# Antibody mutations at the interface with a phage tail protein

The target is a phage tail protein from Gammaproteobacteria, possibly a single domain of it.

Target sequence: MKIFARKGELITDLLFKQTGQDSDQLEIEFYRLNPHVRGDVFTADTNVHIPEISTVKSTQSVTRSWD

Starting antibody Fv: VH: DVQLVESGGGLVQPGGSRKLSCSASGFTFSDSEMHWVRQAPEKGLEWVAYIIGDESVAYYADTVKGRFTISRDDPKNTLFLQMTSLRSEDTAMYYCVREEFGEGPGYINFWGQGTTLTVSS VL: DIVMTQATSSVPVTPGESVSISCRSSKSLQDSNGVSYLYWFLQRPGQSPQLLIYRASIRFSGVPDRFSGSGSGTAFTLTISRLEAEDVGVYYCMQTFYDPYTFGAGTKLELK

In silico complex, binder last:
Amino acid sequence: MKIFARKGELITDLLFKQTGQDSDQLEIEFYRLNPHVRGDVFTADTNVHIPEISTVKSTQSVTRSWD
Amino acid sequence: DVQLVESGGGLVQPGGSRKLSCSASGFTFSDSEMHWVRQAPEKGLEWVAYIIGDESVAYYADTVKGRFTISRDDPKNTLFLQMTSLRSEDTAMYYCVREEFGEGPGYINFWGQGTTLTVSS
Amino acid sequence: DIVMTQATSSVPVTPGESVSISCRSSKSLQDSNGVSYLYWFLQRPGQSPQLLIYRASIRFSGVPDRFSGSGSGTAFTLTISRLEAEDVGVYYCMQTFYDPYTFGAGTKLELK
Repeated sequence: MKIFARKGELITDLLFKQTGQDSDQLEIEFYRLNPHVRGDVFTADTNVHIPEISTVKSTQSVTRSWD
Repeated sequence: DVQLVESGGGLVQPGGSRKLSCSASGFTFSDSEMHWVRQAPEKGLEWVAYIIGDESVAYYADTVKGRFTISRDDPKNTLFLQMTSLRSEDTAMYYCVREEFGEGPGYINFWGQGTTLTVSS
Repeated sequence: DIVMTQATSSVPVTPGESVSISCRSSKSLQDSNGVSYLYWFLQRPGQSPQLLIYRASIRFSGVPDRFSGSGSGTAFTLTISRLEAEDVGVYYCMQTFYDPYTFGAGTKLELK
């Protein structure tokens, strides 16, 4: 899906609001789909691609490393 | 001024192949997402494919998956659609379409004049 | 795929009238921030489609203010006030929230 993101919004907050997740693999895929996005906050209003949840379900195991 | 010029249409036999081209000018081509949209005679618009800047991501309608390949040559400001295993249902006007994407409002804002493909025996 | 429904295929019109064109989606096009990802295009006879409205209600630059879009989620309306002869053609709605992008079947405005 493609959505409009506002200046000042955190990439991680946007991903969580749209997908219910914030995993390292989801973030990696986000930056791959959106080469115009740099850093961890939107510096201007912009359109972005949101990765499919199915592409990142296999990366849920990364969150287990907090233990 | 933005200009998109499609070419490469014409008459082709069922099962044949054809490569469409779209020549672009008046904008930074590498910053745009590029689309192919088609319109069959007496039918509405159908989205066919799009490609993100470096060809790493291309997406297709189910009706053309495995038969069509979208590609781009950014140094030459050119978009392509390689079509194989053509069917009569692929007969349409094919439009090259620009989407402004990234920073700013972003929108699908410019369509070429189209090139007609006819698949007929 | 998301089905976009324009229930009316053709509307005979007279210049000076106001007319409304409906579009419904099989799924909500609204994101968590309240933005609805719906376009309206006009295809005049013998021409390519041209952008009128994006994000359900925002007029594209240079589009006259007699064109207005409204609605959100699953139900959308394009309203043309004081219709002009040049406004005849086929009006398409399109969604870009889900892949693949999908169009309505179109609503043709014709002079009586």

All structures here are modeled, so read every effect on binding as a prediction rather than a measurement.

## Around the target's first strand

Trial 1 combines H:G106D and L:F97H (H: and L: mark the antibody's heavy and light chains, each numbered sequentially; target residues have no prefix). In predicted binding, the pair is neither a gain nor a loss relative to the running best, here the starting design. Originally, H:Gly106 grazes Asn47 and L:Phe97 packs against Met1 and Ile3. The variant has no reliable pose, so its contacts are unknown.

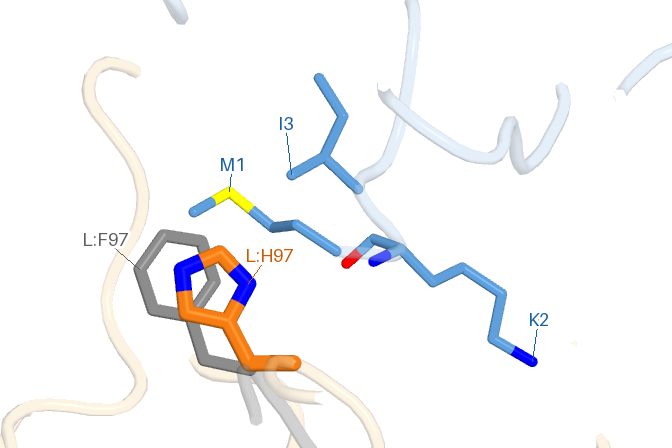
L:F97H beside Met1, Lys2 and Ile3, with the old side chain gray, the new one orange and target residues blue. Only one of the repeated predictions is pictured each time, with dashes for its possible hydrogen bonds; the text counts only contacts that most of the models share.

Trial 2 tests L:F97H alone. This variant seems to bind about as strongly as the running best in the model. Histidine keeps a flat ring, which may substitute for phenylalanine, but the pose is again uncertain.

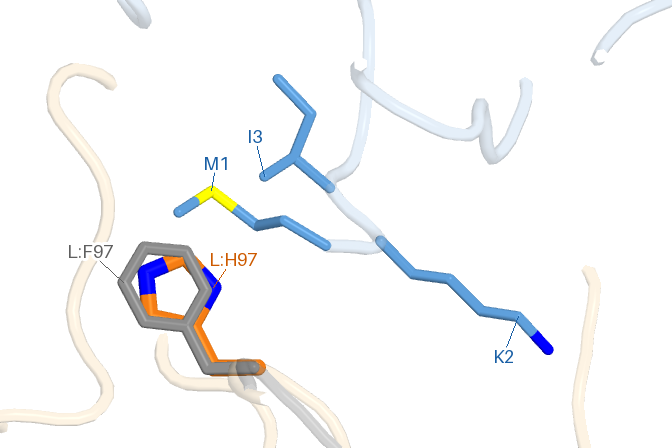
L:F97H near Met1, Lys2 and Ile3.

Upon H:E33N and L:F97D in trial 3, the complex is predicted to form less readily. H:Glu33 normally makes a salt bridge with Lys2 and a hydrogen bond to His49. No dependable pose emerges, but losing that charge or putting aspartate beside the greasy Met1 and Ile3 could each be costly.

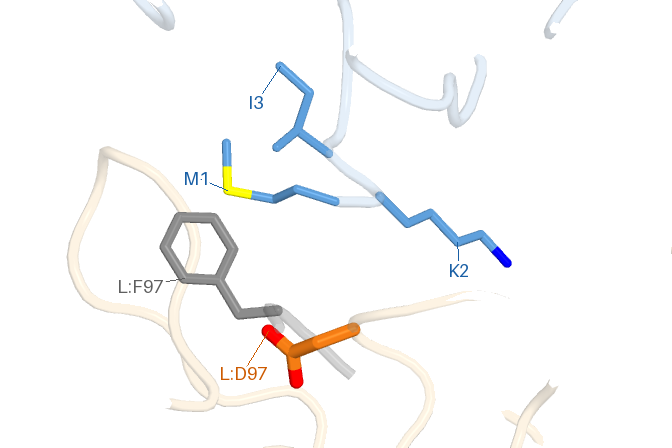
L:F97D with Met1, Lys2 and Ile3.

Trial 4 pairs H:E33S with H:Y50L. Bottom line: poorer predicted binding. Serine cannot make the salt bridge, and leucine lacks the ring that H:Tyr50 lays against Lys2 and His49. The pose is unresolved, though two setbacks involving H:Glu33 suggest that its charge matters.

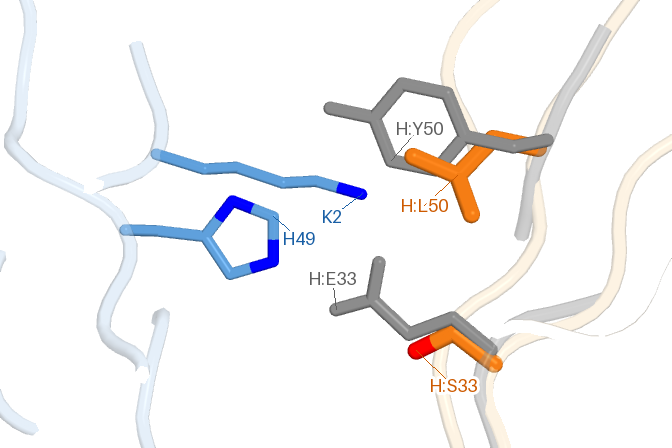
H:E33S and H:Y50L laid onto the earlier pose, beside Lys2 and His49.

## The heavy-chain loops and Lys2

In trial 5, H:S56A leaves predicted binding level with the running best. Neither serine nor alanine touches the target steadily, so there is probably little to gain or lose.

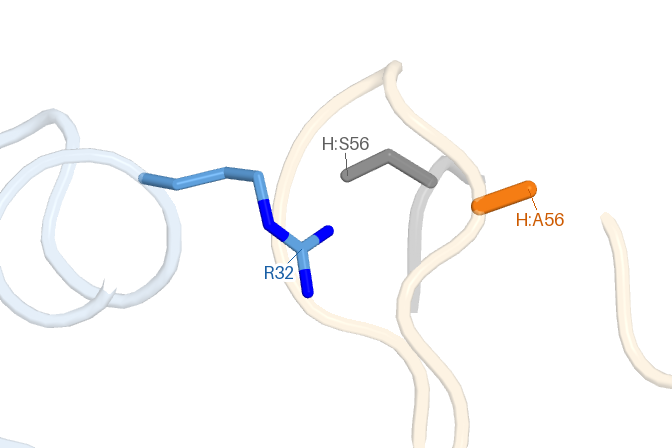
H:S56A near Arg32.

Trial 6 combines H:S56A with H:F101L. The variant is expected to bind about as strongly as the running best. Position H:56 still makes no steady contact. H:Phe101 packs against Lys2, His36, Asn47, Val48 and His49, whereas leucine only brushes His36 and Asn47. H:Gly102 also loses its backbone hydrogen bonds. New contacts, including H:Ile52 with Pro35 and H:Gly106 with Asn47, may compensate.

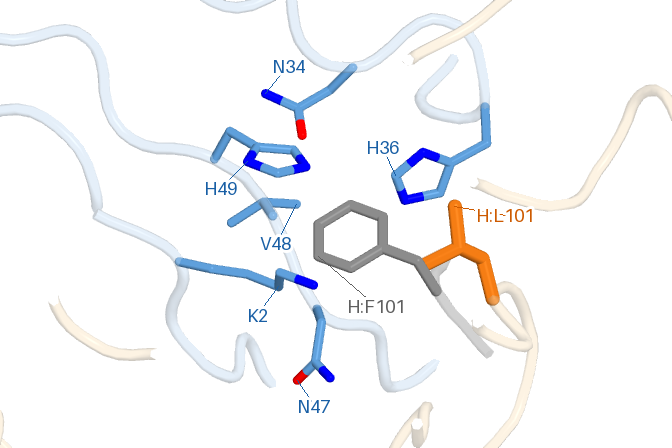
H:F101L among Lys2, His36, Asn47, Val48 and His49.

With H:F101E and H:G102D in trial 7, the modeled complex forms less readily. Two acids replace the packing ring and a glycine whose backbone bonds to Thr46 and Asn47. Burying charge here may be unfavorable, but there is no trustworthy pose to confirm it.

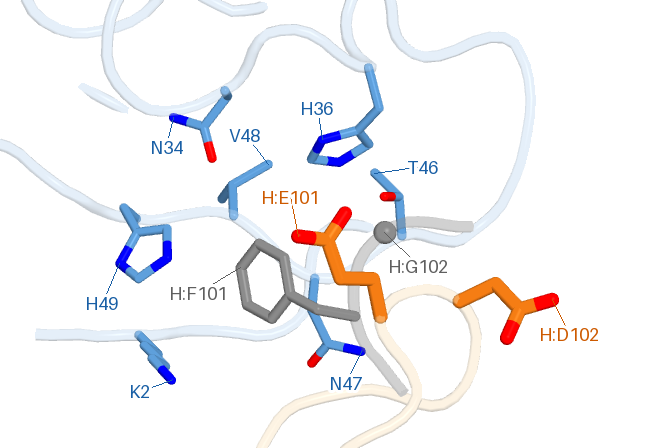
H:F101E and H:G102D laid onto the earlier pose, near His36, Thr46, Asn47 and His49.

Trial 8 brings H:S56D and L:Y101F. Bottom line: predicted binding is unaffected. The aspartate finds no steady partner, while phenylalanine keeps the tyrosine's packing against Lys2 but loses its hydrogen bond. The pose shifts, and H:Tyr50 takes over from H:Glu33 in hydrogen bonding to His49. Such rearrangement may offset the missing hydroxyl.

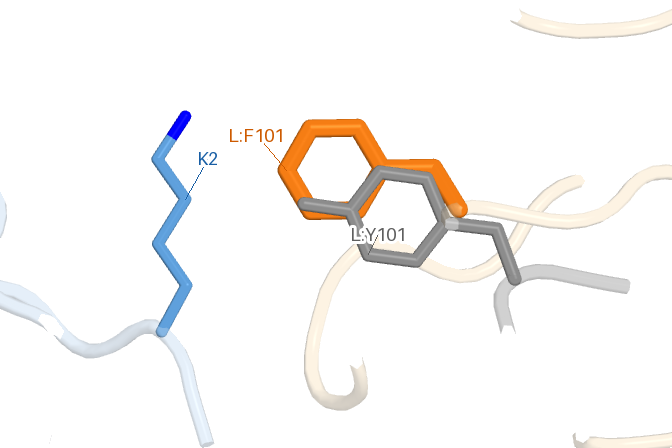
L:Y101F beside Lys2.

In trial 9, H:F101Y with L:F97L is computed to be neither a gain nor a loss. Tyrosine preserves the ring that faces Asn47 and His49, and leucine remains hydrophobic enough for Met1 and Ile3. That may explain the tolerance, although the pose is uncertain.

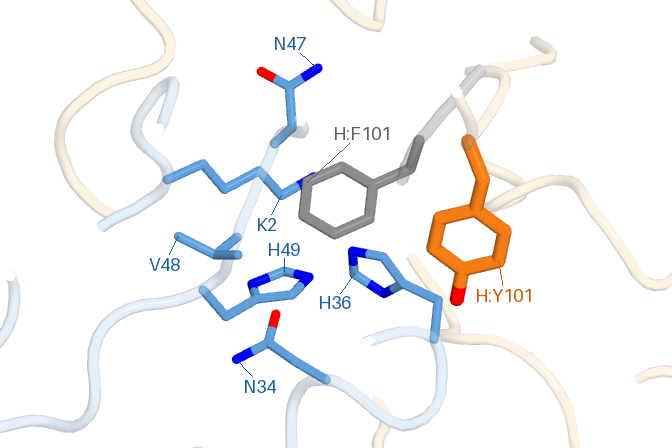
H:F101Y laid onto the earlier pose, among Lys2, His36, Asn47, Val48 and His49.

## The light chain along Met1 to Arg6

Trial 10 combines L:Y37F and L:F97H. In the model, this variant binds far more strongly than the running best, and both mutations carry forward. L:Tyr37 packed against Ile3 and Phe4 and hydrogen bonded to the Phe4 backbone. Phenylalanine gives up that bond but extends its packing to Lys2 and Asn47. L:His97 keeps the Met1 contact and adds hydrogen bonds to the Lys2 backbone, one through its own backbone. Elsewhere, H:Ser56 and H:Val57 reach Arg32, while H:Tyr50 and H:Phe101 lose some packing.

Because L:F97H alone was neutral, the gain appears to need L:Y37F, either by itself or in cooperation with histidine. Removing the hydroxyl may let the first strand settle more snugly.

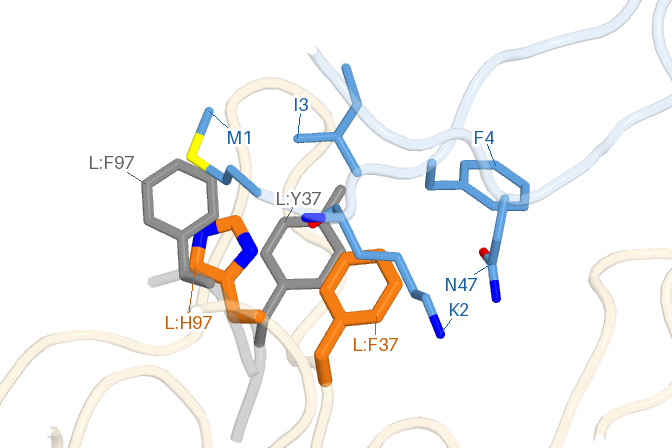
L:Y37F and L:F97H along Met1, Lys2, Ile3, Phe4 and Asn47.

Upon H:I52S and L:H97Y in trial 11, the complex is predicted to form far less readily. Serine is probably too small to reproduce the packing of H:Ile52 against Pro35 and His49, and tyrosine may not fit where histidine bonds to the Lys2 backbone. No reliable pose results, and either mutation could be responsible.

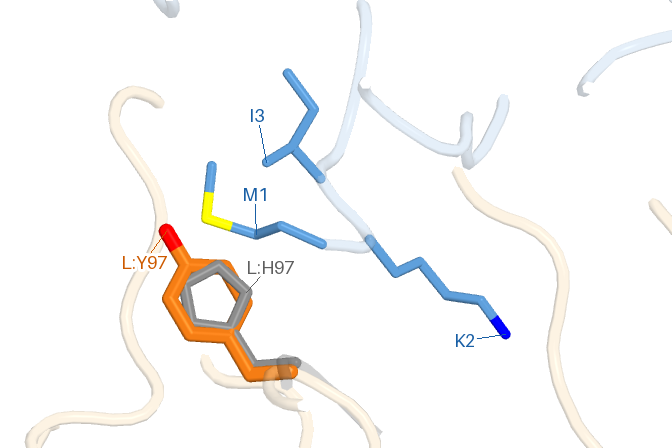
L:H97Y laid onto the earlier pose, beside Met1, Lys2 and Ile3.

Trial 12 tests L:N33F. Bottom line: poorer predicted binding. L:Asn33 hydrogen bonds to the Phe4 backbone and, through its own backbone, to Arg6. Phenylalanine instead packs against Leu14 and Lys17, and L:Arg55 ends up near the like-charged Arg6. The new packing apparently cannot repay the lost bonds and possible repulsion.

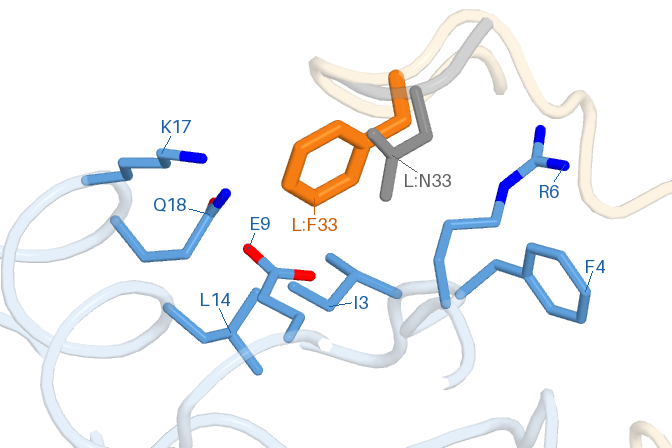
L:N33F among Phe4, Arg6, Leu14 and Lys17.

In trial 13, L:N33D with L:H97A is a large predicted step backward. Aspartate lacks asparagine's side-chain hydrogen bond donor, and alanine removes the ring that touches Met1 and bonds to the Lys2 backbone. Both could loosen the hold on the strand, though the pose is too uncertain to tell.

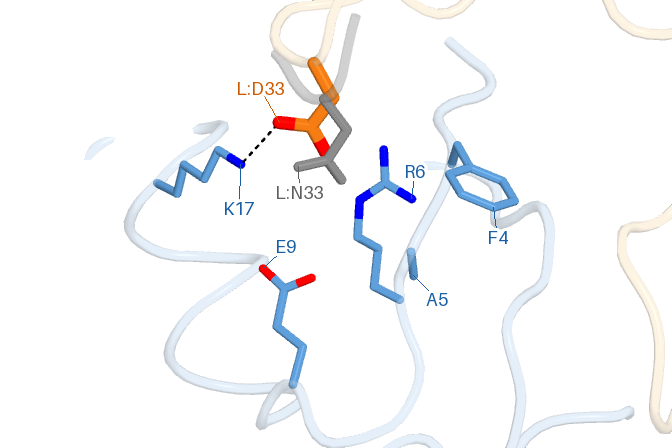
L:N33D near Phe4, Ala5, Arg6, Glu9 and Lys17.

Trial 14 pairs L:V35W with L:Y98R. The variant is expected to bind less strongly than the running best. Tryptophan packs against Phe4 just as valine did, and arginine firms up the tyrosine's glancing contact with Met1. However, H:Ser56 and H:Val57 lose Arg32, so the substitutions may disturb how the whole antibody sits.

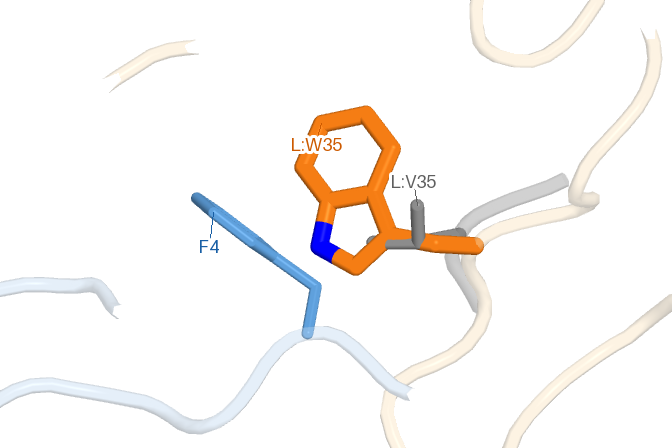
L:V35W beside Phe4.

With L:V35A and L:F37V in trial 15, the modeled complex forms less readily. Alanine still packs against Phe4, but valine at L:37 only skims Lys2, Ile3, Phe4 and Asn47. H:Pro105 also loses its backbone bond to Asn47. The missing ring is the likelier cause, although it is not tested separately.

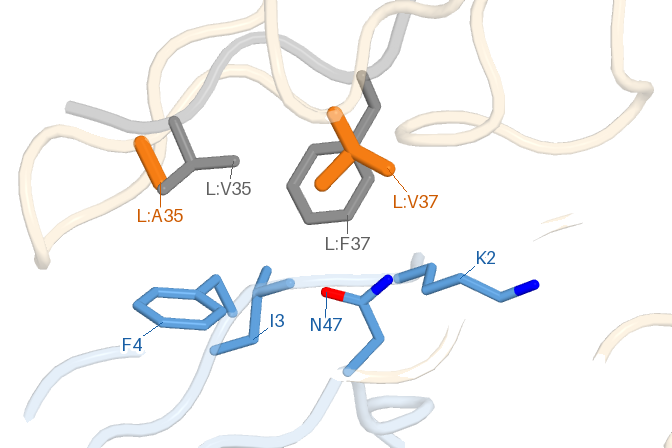
L:V35A and L:F37V near Lys2, Ile3, Phe4 and Asn47.

## Lys2, Lys17 and the Thr46 strand

Trial 16 combines L:S36N and L:Y101E. Bottom line: improved predicted binding, and both mutations join the running best. Position L:36 has no steady contact before or after. Glutamate turns the tyrosine's hydrogen bond with Lys2 into a salt bridge, and H:Phe101 packs against Lys2, Val48 and His49, although several Asn47 contacts disappear. Charge pairing is the plausible explanation, but an indirect contribution from L:Asn36 remains possible.

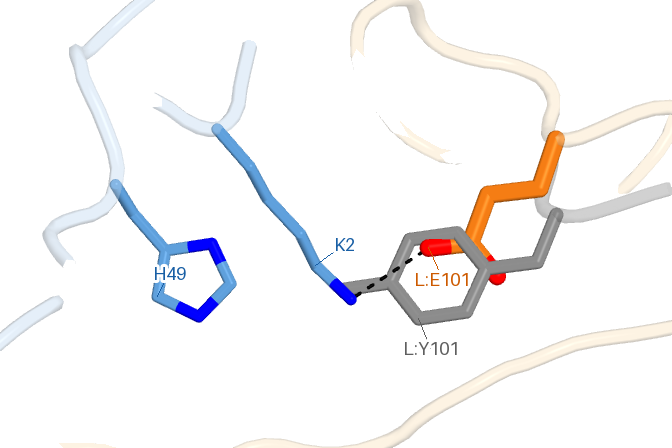
L:Y101E with Lys2 and His49.

In trial 17, L:S32V is a predicted improvement over the running best and is kept. Serine only grazed Lys17 and Gln18, whereas valine packs against Lys17, probably along the hydrocarbon part of its side chain. Neighboring L:Asn33 gains a hydrogen bond to the same lysine, so valine may also help position the loop.

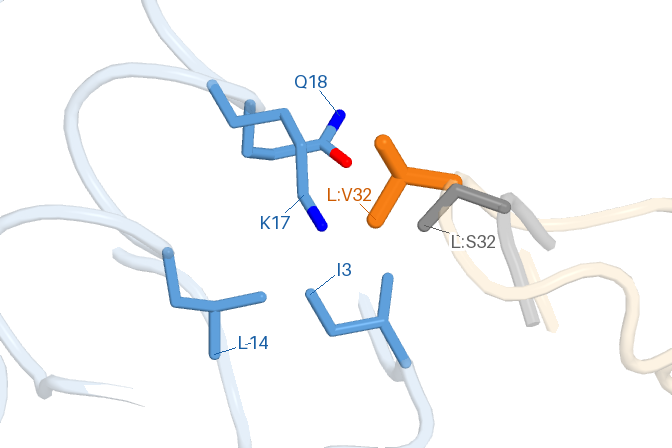
L:S32V near Ile3, Leu14, Lys17 and Gln18.

Trial 18 tests H:G102F. The variant seems to bind about as strongly as the running best in the model, and it is not kept. Phenylalanine adds packing against His36 and retains the backbone bond to Thr46, but drops the one to Asn47. H:Glu103 also loses its contacts with Ala44 and Thr46, while H:Pro105 regains Asn47. These changes appear to cancel.

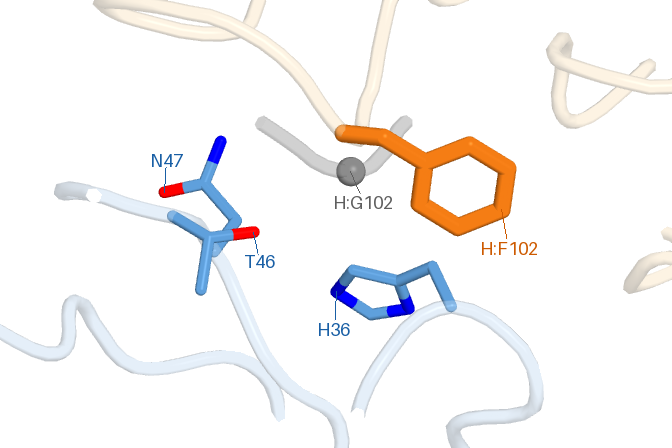
H:G102F beside His36, Thr46 and Asn47.

## The assembled interface

The best design overall comes from trial 17 and carries L:S32V, L:S36N, L:Y37F, L:F97H and L:Y101E. It is predicted to bind far better than the start, with a confidently modeled interface.

Final sequences: VH: DVQLVESGGGLVQPGGSRKLSCSASGFTFSDSEMHWVRQAPEKGLEWVAYIIGDESVAYYADTVKGRFTISRDDPKNTLFLQMTSLRSEDTAMYYCVREEFGEGPGYINFWGQGTTLTVSS VL: DIVMTQATSSVPVTPGESVSISCRSSKSLQDVNGVNFLYWFLQRPGQSPQLLIYRASIRFSGVPDRFSGSGSGTAFTLTISRLEAEDVGVYYCMQTHYDPETFGAGTKLELK

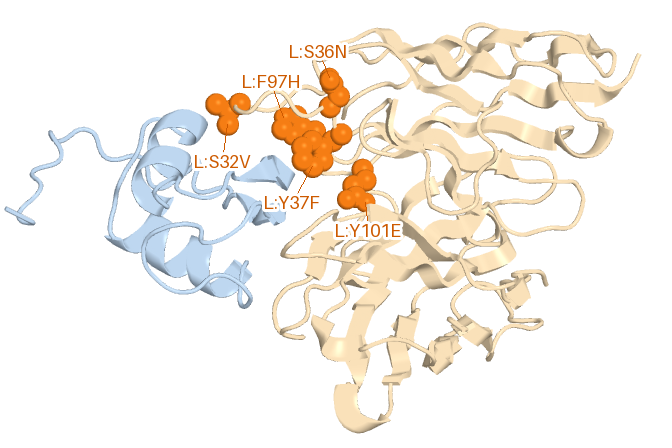
The final complex, with the target pale blue, the antibody pale orange and side chains that differ from the start as orange spheres.

The predictions favor an acidic cradle for Lys2, built from H:Glu33, H:Glu99 and L:Glu101. Along Met1 to Phe4, they favor phenylalanine at L:37 together with histidine at L:97, combining ring packing with hydrogen bonds to the target's backbone. Toward Lys17, they favor a compact hydrophobic valine at L:32 beside an asparagine at L:33 that can both donate and accept hydrogen bonds.

On the heavy chain, the favored design keeps H:Tyr50 and H:Ile52 against His49 and an uncharged packing residue at H:101, followed by backbone bonds to Asp45, Thr46 and Asn47.

The predictions argue against replacing L:Asn33 with a ring. More tentatively, since these mutations come in pairs, they discourage removing the H:Glu33 charge, shrinking H:Ile52 or L:Phe37, resizing L:Val35, replacing L:His97 once L:Phe37 is present, and putting acids at L:97, H:101 or H:102. Negative charge appears most useful where it can pair directly with Lys2.